Nanobody replacements against a MaoC family dehydratase

The target is a MaoC family dehydratase from a Chloroflexota bacterium.

Target sequence: MTDARWVGRSYETAPYQVTEKSIRDYMAAVGDERDGGDLMAPPTYAMVYGFDAFWQLWTDQEVALDVAHLVHGEQRFSFHRPVRPGDRIRTTGRLTAINTRGDMELVTFELRAVDDQDQPVSDGTALFIIRKP

Starting nanobody, numbered sequentially along the chain: QVQLVESGGGLVQPGGSLRLSCAASGITSERNLMGWYRQAPGKQRELVARSSGNGTTGYADSVKGRFTISRDNDKSTVYLQMNSLKPEDTAVYYCNIIEIFPHNFLIINSWGQGTQVTVSS

The two are predicted to dock like this:
């Protein structure tokens, strides 16, 4: 079981450079076929530019999350502005809760993304569920 | 589909050494965790050692200083060097890979069949 003493630990991504190719690759991967107008990332693109915050949590050997038995239970977003090619985005993730329910561990990870002028881009909350083998 | 083939288990006396190998095929993710778990009779499966693609390694407290995980990316193989073995290290050791695909946050977990390690005089 993950030790609750790690609640409050945070991880920051390197700046993510948003490109037209990255947006179009993501849209293709999720089946988003929208055309026309100025290119904007779908709101769920936050999973792409924020991914390295999750990666840092999952590879933190002191926290030692049992990723082999982990599933992604829930993801919520609040979006403050569209993301376009040329944006640079930094995401901070913070481990905010670890709760036990029976043989499951519920881990809450909160995310805040800003642009290179420190203006809000998105906020998010992820719930991970870790089951005993 | 990822396939994992473990080798290197066996019977060894206390204080001895073994090297476990796990050859992987079919890895498609750029982001993955490779590692070793173990399960002793009547116990829960526990993490022993884990290695990420960016060079981060982690160990269970019970094996720190005695076990070393390493990866050979050219052979798609992960190793566990086990030194100063103790009777409490007796378990089935499982190779594990966790593939992570950022686009849809897909996590694909694959396990080897396990290799027995027995530490006994």
């Amino acid at each position: 079981m993950t030790d609750a003493r790690w609640v409050g630990r945070s991880y920051e991504t390197a700046p993510y450079q948003v490109t037209e190719k990255s947006i179009r690759d993501y849209m293709a991967a999720v089946g988003d076929e929208r055309d026309g107008g100025d290119l904007m990332a779908p709101p769920t693109y936050a999973m792409v530019y924020g991914f390295d915050a999750f990666w840092q949590l999952w590879t933190d050997q002191e926290v030692a999350l049992d990723v082999a038995h982990l599933v992604h239970g829930e993801q919520r977003f609040s979006f403050h502005r569209p993301v376009r090619p040329g944006d640079r985005i930094r995401t901070t993730g913070r481990l905010t809760a670890i709760n036990t329910r029976g043989d499951m561990e519920l881990v809450t990870f909160e995310l805040r993304a800003v642009d290179d002028q420190d203006q809000p881009v998105s906020d998010g909350t992820a719930l991970f569920i870790i089951r005993k083998p | 589909q990822v396939q994992l083939v473990e080798s290197g288990g066996g019977l060894v006396q206390p204080g001895g050494s073994l090297r476990l190998s796990c050859a992987a095929s079919g890895i498609t993710s750029e982001r993955n965790l490779m590692g070793w778990y173990r399960q002793a009779p009547g116990k829960q499966r526990e993490l022993v050692a884990r290695s990420s693609g960016n060079g981060t390694t982690g160990y269970a407290d019970s094996v720190k200083g005695r076990f070393t995980i390493s990866r050979d990316n050219d052979k798609s193989t992960v190793y566990l060097q086990m030194n100063s073995l103790k009777p409490e290290d007796t378990a089935v050791y499982y190779c594990n890979i966790i593939e992570i695909f950022p686009h849809n946050f897909l996590i694909i977990n694959s396990w080897g069949q396990g290799t027995q390690v027995t530490v006994s005089s």

All structures and binding outcomes here are computed predictions, not laboratory measurements.

1. How do the binder replacements Arg31Gly and Asn109Ser alter the interaction with the target? Prediction: It is greatly diminished. In the starting design, Arg31 lies against target Phe51 and Trp55 and forms a salt bridge with Asp52, while Asn109 hydrogen-bonds to the backbone of target Ala68. The candidate cannot be placed reliably, perhaps because glycine has no side chain to cover those aromatic rings.

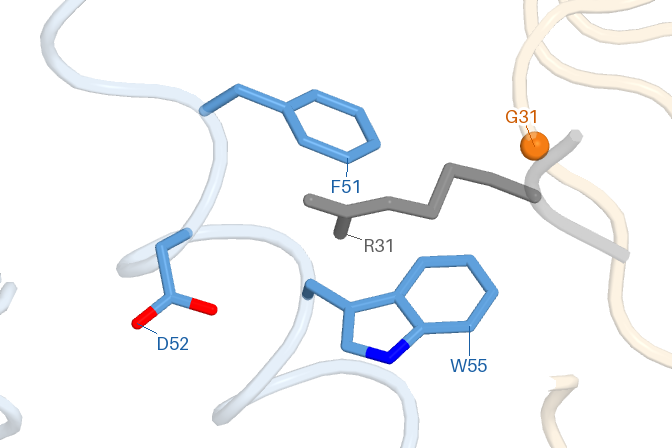
Arg31Gly near target Phe51, Asp52 and Trp55, with old side chains gray, new ones orange and target residues blue. Here and below, any dashes link polar atoms that lie close in one sampled model; the text follows the consensus of the predictions, so the two can differ.

2. Are Arg50Asn and Phe105Met favourable for binding? Prediction: No, unfavourable. Binder Arg50 hydrogen-bonds to the target backbone at Trp58 and Leu65, whereas the shorter asparagine makes no lasting contact. Met105 keeps phenylalanine's contacts with target Met47, Phe54 and Trp58 but loses His72 and Phe128. Either loss could matter.

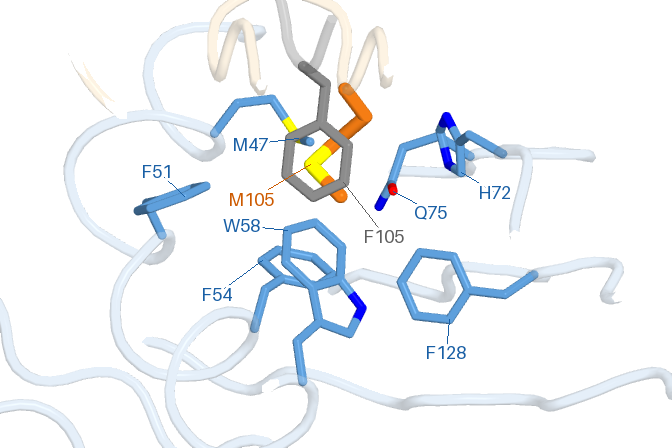
Phe105Met among target Met47, Phe54, Trp58, His72 and Phe128.

3. Do Tyr59Phe and Asn109Asp improve recognition of the target? Prediction: No, recognition worsens sharply. No dependable binding arrangement emerges. Binder Tyr59 has no consistent contact to lose, so suspicion falls on Asp109, which puts a negative charge where an amide bonds to the backbone of target Ala68.

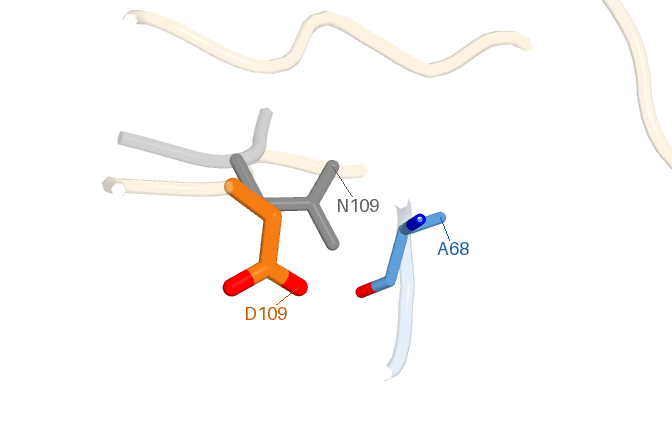
Asn109Asp beside target Ala68.

4. Is Arg50Lys with Ile98Leu a gain, a loss or neutral for binding? Prediction: A loss. Lysine preserves both of arginine's backbone bonds, but Leu98 touches only target Val67, where isoleucine also reaches Ala68. The binder's CDR3 loop also loses target Tyr26, Ala29 and Phe128, suggesting a poorer fit.

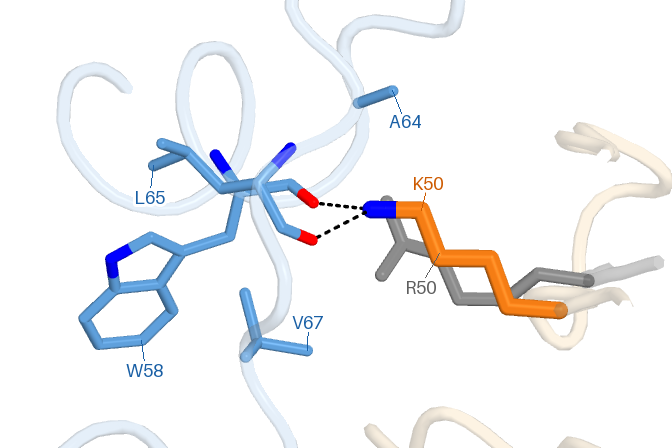
Arg50Lys near target Trp58, Ala64, Leu65 and Val67.

5. Is Asn96Ser with Phe105Asn affinity-enhancing, affinity-reducing or neutral? Prediction: Strongly affinity-reducing. The candidate's position on the target is uncertain. Binder Asn96 only grazes target Ala68, while Phe105 sits in a largely aromatic pocket that a small polar amide probably fills poorly.

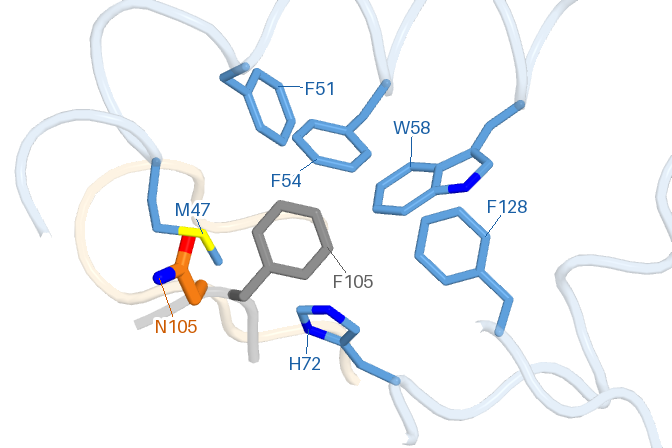
Phe105Asn laid onto the earlier design's pose, among target Met47, Phe54, Trp58 and His72.

6. What do Arg31Tyr and His103Leu do to the interaction? Prediction: They enhance it. Tyr31 still rests on target Phe51 and Trp55, without the salt bridge, and Leu103 takes over histidine's contacts with target Tyr26 and Ala29. Less polar side chains may suit both patches. Binder Arg50 also gains a hydrogen bond to target Gln61. This candidate becomes the running best.

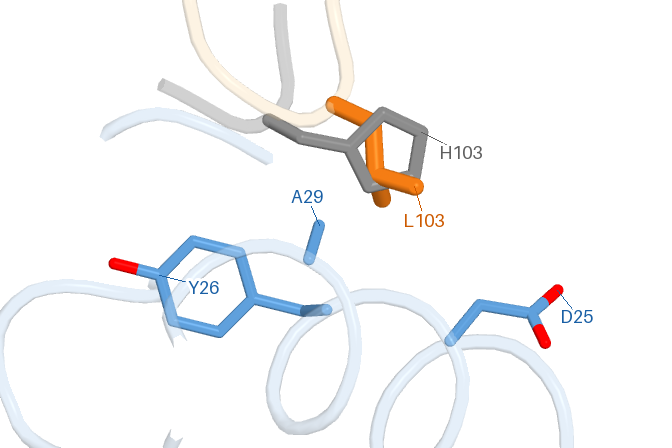
His103Leu near target Asp25, Tyr26 and Ala29.

7. Could you say whether Gly53Ser with Asn109Ser favours binding? Prediction: Yes, it does. Binder position 53 just brushes target Trp55 either way, and Ser109 keeps the backbone bond to target Ala68. Binder Asn54 gains a bond to target Thr59 while other contacts disappear, so the cause is unclear. Both replacements carry forward, which points to Arg31Gly as the likelier problem in candidate 1.

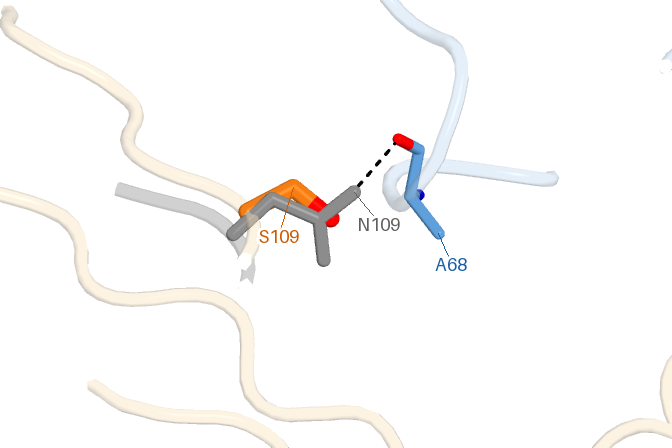
Asn109Ser beside target Ala68.

8. Do Asn96Ser and Phe105Tyr confer better recognition? Prediction: No, recognition is essentially unaffected. Ser96 gives up a marginal contact. Tyr105 retains the ring's packing and adds a hydrogen bond to the backbone of target Met47. Neither is kept, but the tolerance of Ser96 implicates Phe105Asn in candidate 5.

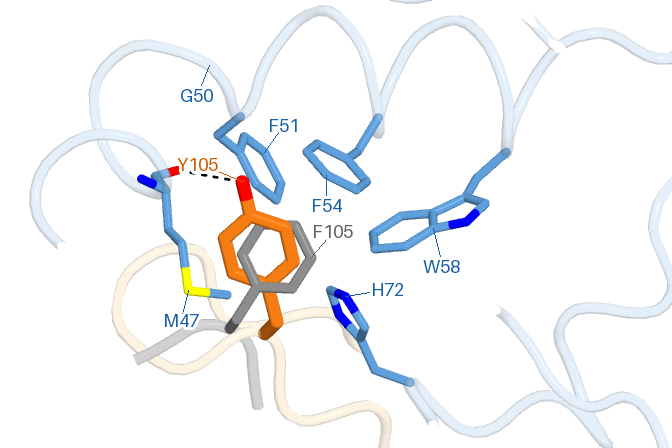
Phe105Tyr among target Met47, Phe51, Phe54, Trp58 and His72.

9. Do Asn54His and Ser109Glu amount to a binding gain, a loss or neither? Prediction: A large loss. His54 bonds to target Trp55 instead of Thr59, Glu109 loses the bond to target Ala68, and the binder shifts. As in candidate 3, an acid at 109 may be unable to donate a hydrogen bond that the backbone needs.

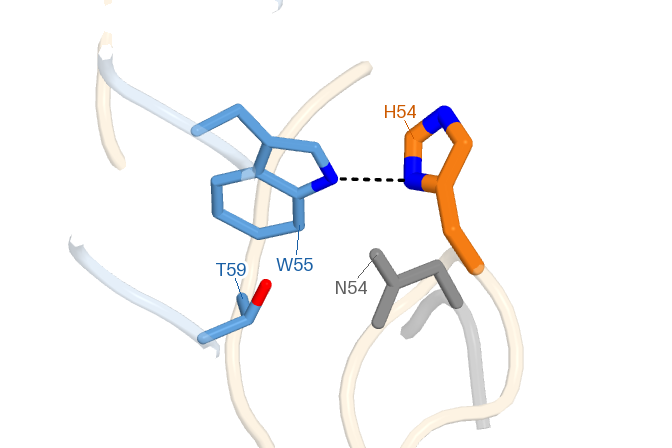
Asn54His near target Trp55 and Thr59.

10. How would you classify the effect of Asn54Ser with Ile107Tyr on affinity? Prediction: Strongly affinity-reducing. Ser54 trades target Thr59 for a bond to Trp55. Tyr107 keeps isoleucine's contact with target Trp58, reaches Leu70 and bonds to His72, but binder Thr56 loses two hydrogen bonds. The bulkier ring may unsettle the fit elsewhere.

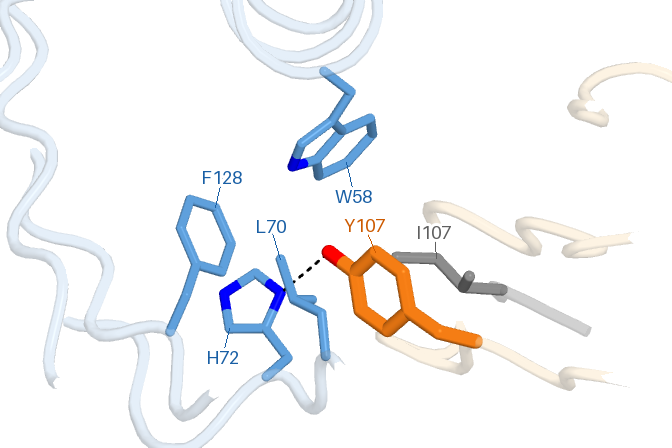
Ile107Tyr among target Trp58, Leu70, His72 and Phe128.

11. How does the interaction respond to Ser52Lys and Ile100Phe? Prediction: It is greatly diminished. Lys52 adds a bond to target Thr59 as binder Asn54 loses its own. Phe100 meets the same target residues as isoleucine: Phe51, Trp55 and Trp58. Crowding by the larger side chains is plausible, though the contacts do not establish it.

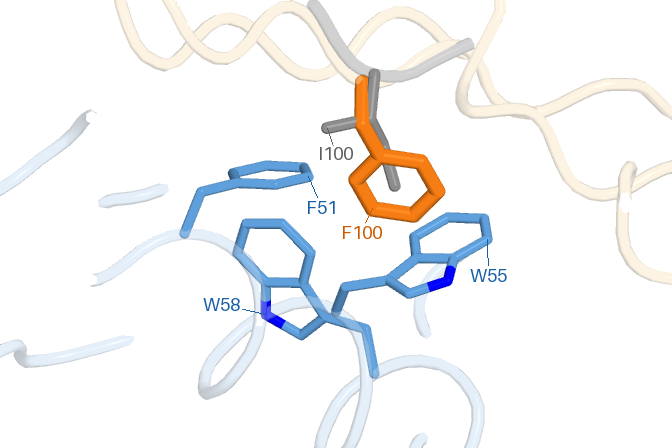
Ile100Phe among target Phe51, Trp55 and Trp58.

12. Is Arg50Met with Gly58Val a favourable change? Prediction: No, highly unfavourable. Val58 settles against target Gln61 and Ala64, but methionine cannot reproduce arginine's hydrogen bonds to target Gln61 and the Leu65 backbone. Losing that polar anchor probably outweighs the added packing.

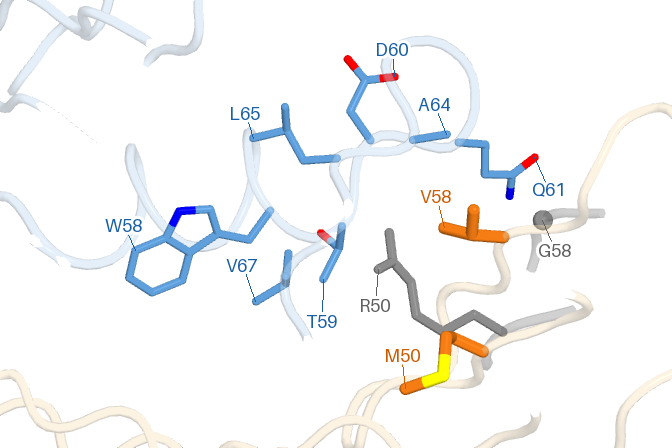
Arg50Met and Gly58Val near target Trp58, Gln61, Ala64 and Leu65.

13. Is the target better recognised with Phe105Trp and Ile107Gly? Prediction: No, recognition is much worse. Trp105 and Gly107 form backbone bonds with target His72 and Leu70, respectively, but isoleucine's packing against target Trp58 disappears. The binder moves and its Tyr37 loses target Asp66 and Ala68, so the new bonds seem to cost established contacts.

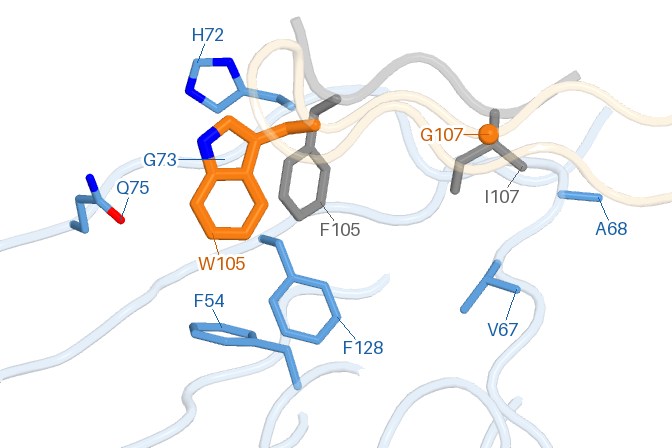
Phe105Trp and Ile107Gly, with the old binder laid onto the new pose, near target Phe54, Ala68, His72 and Phe128.

14. Which binding label fits Tyr31Trp with Pro102Tyr: gain, loss or neutral? Prediction: Neutral. Trp31 covers target Phe51 and Trp55 as tyrosine does, and Tyr102 adds target Met47 to proline's contact with Phe51. Gains and losses elsewhere may cancel. The running best stands.

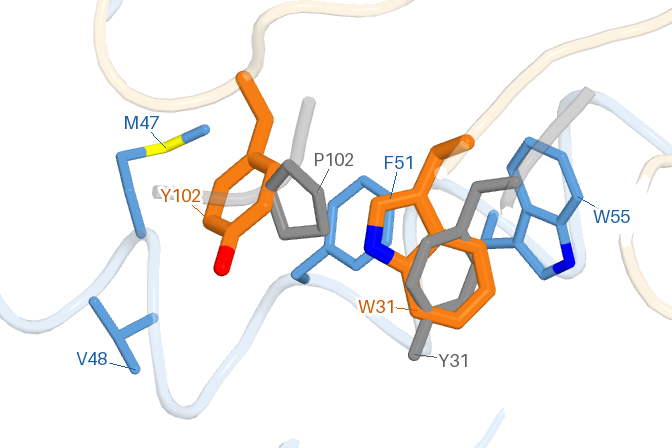
Tyr31Trp and Pro102Tyr near target Met47, Val48, Phe51 and Trp55.

15. Do Ser52Thr and Ser109Asp enhance affinity, reduce it or leave it alone? Prediction: They reduce it greatly. Thr52 preserves serine's contact with target Thr59, while Asp109 loses the backbone bond to target Ala68. This third setback with an acid at 109 strengthens the inference that negative charge is unwelcome there.

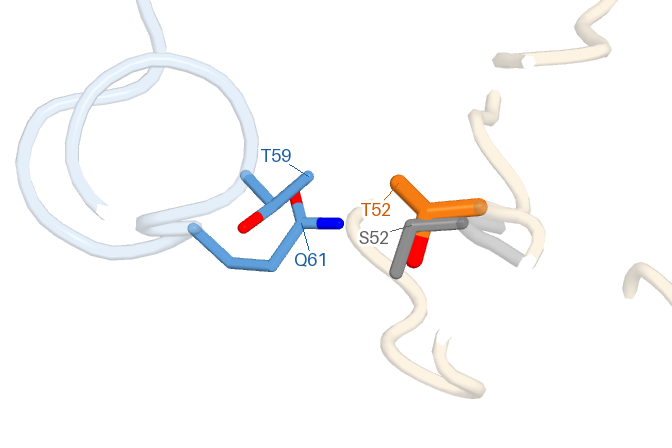
Ser52Thr near target Thr59 and Gln61.

16. How do Asn54Asp and Ile98Val change the interaction? Prediction: It is enhanced. Asp54 bonds to target Trp55 instead of Thr59, Val98 keeps both target Val67 and Ala68, and binder Arg50 regains a backbone bond to target Trp58 lost in candidate 7. The same switch at 54 occurs in candidates 9 and 10, so it is no sure explanation. Both replacements join the running best.

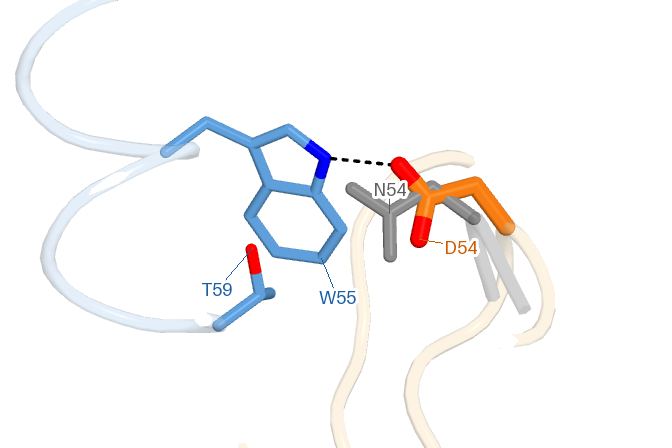
Asn54Asp near target Trp55 and Thr59.

17. Would Gly58Val with Ile100Val favour binding? Prediction: Neutral, neither favourable nor harmful. Val58 touches target Gln61 and Ala64, where glycine offers little, and the smaller Val100 still reaches all three of isoleucine's aromatic partners. Neither is kept, but the result suggests that Arg50Met drives the loss in candidate 12.

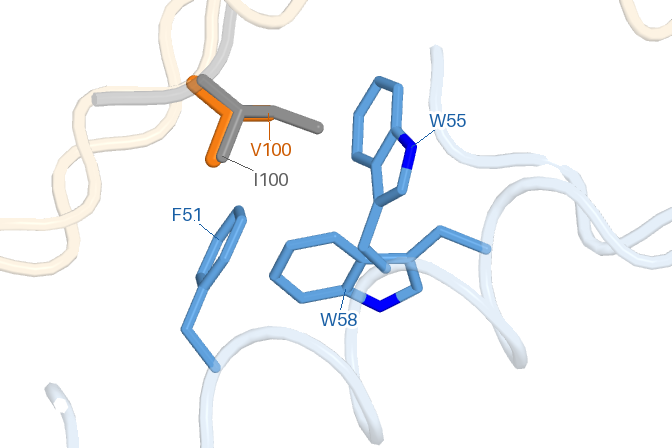
Ile100Val among target Phe51, Trp55 and Trp58.

18. Does recognition improve with Leu33Ile and Gly58Val? Prediction: No, it stays about the same. Ile33 adds target Trp55 to leucine's contact with Val67, and Val58 leans on target Gln61. Binder Arg50 and Thr56 lose their bonds to that glutamine, possibly offsetting the extra packing. The running best is unchanged.

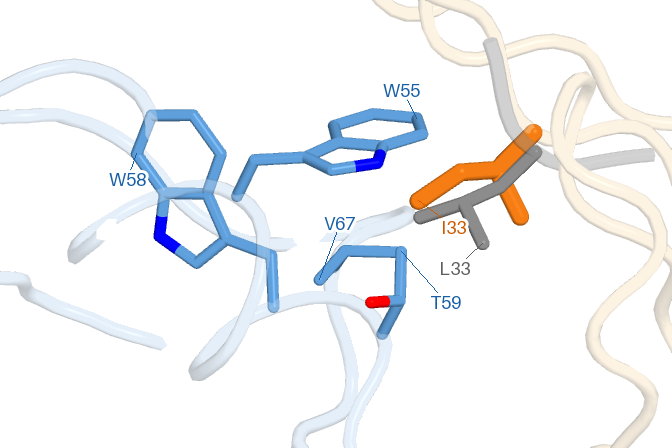
Leu33Ile near target Trp55, Trp58, Thr59 and Val67.

The best design overall is candidate 16, predicted to bind far better than the start. It carries Arg31Tyr, Gly53Ser, Asn54Asp, Ile98Val, His103Leu and Asn109Ser.

Final sequence: QVQLVESGGGLVQPGGSLRLSCAASGITSEYNLMGWYRQAPGKQRELVARSSSDGTTGYADSVKGRFTISRDNDKSTVYLQMNSLKPEDTAVYYCNIVEIFPLNFLIISSWGQGTQVTVSS

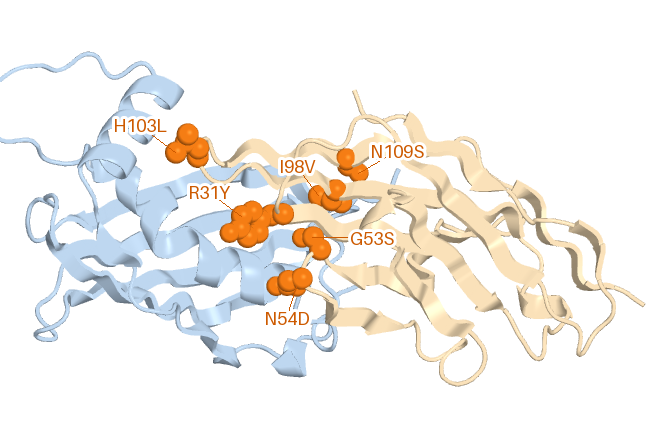
The final complex, with the target pale blue, the binder pale orange and side chains that differ from the start as orange spheres.

What does this target want from a binder? The predictions favour hydrophobic cover for target Phe51, Phe54, Trp55 and Trp58, supplied by aromatic rings at binder positions 31 and 105, isoleucine or valine at 100, and isoleucine at 107. Binder Val98 covers target Val67 and Ala68, and Leu103 meets target Ala29. Around this core they favour hydrogen bonds: binder Arg50 to the target backbone and Gln61, framework Tyr37 to target Asp66, binder Asp54 to target Trp55, and a small neutral polar residue at 109 to the backbone of target Ala68.

Because the replacements come in pairs, individual preferences remain inferences. The predictions argue against an acid at binder position 109, replacing Arg50, glycine at 31 or 107, and losing the ring at 105. Extra bulk at 100 or 107 also accompanies large predicted losses, even when it adds contacts.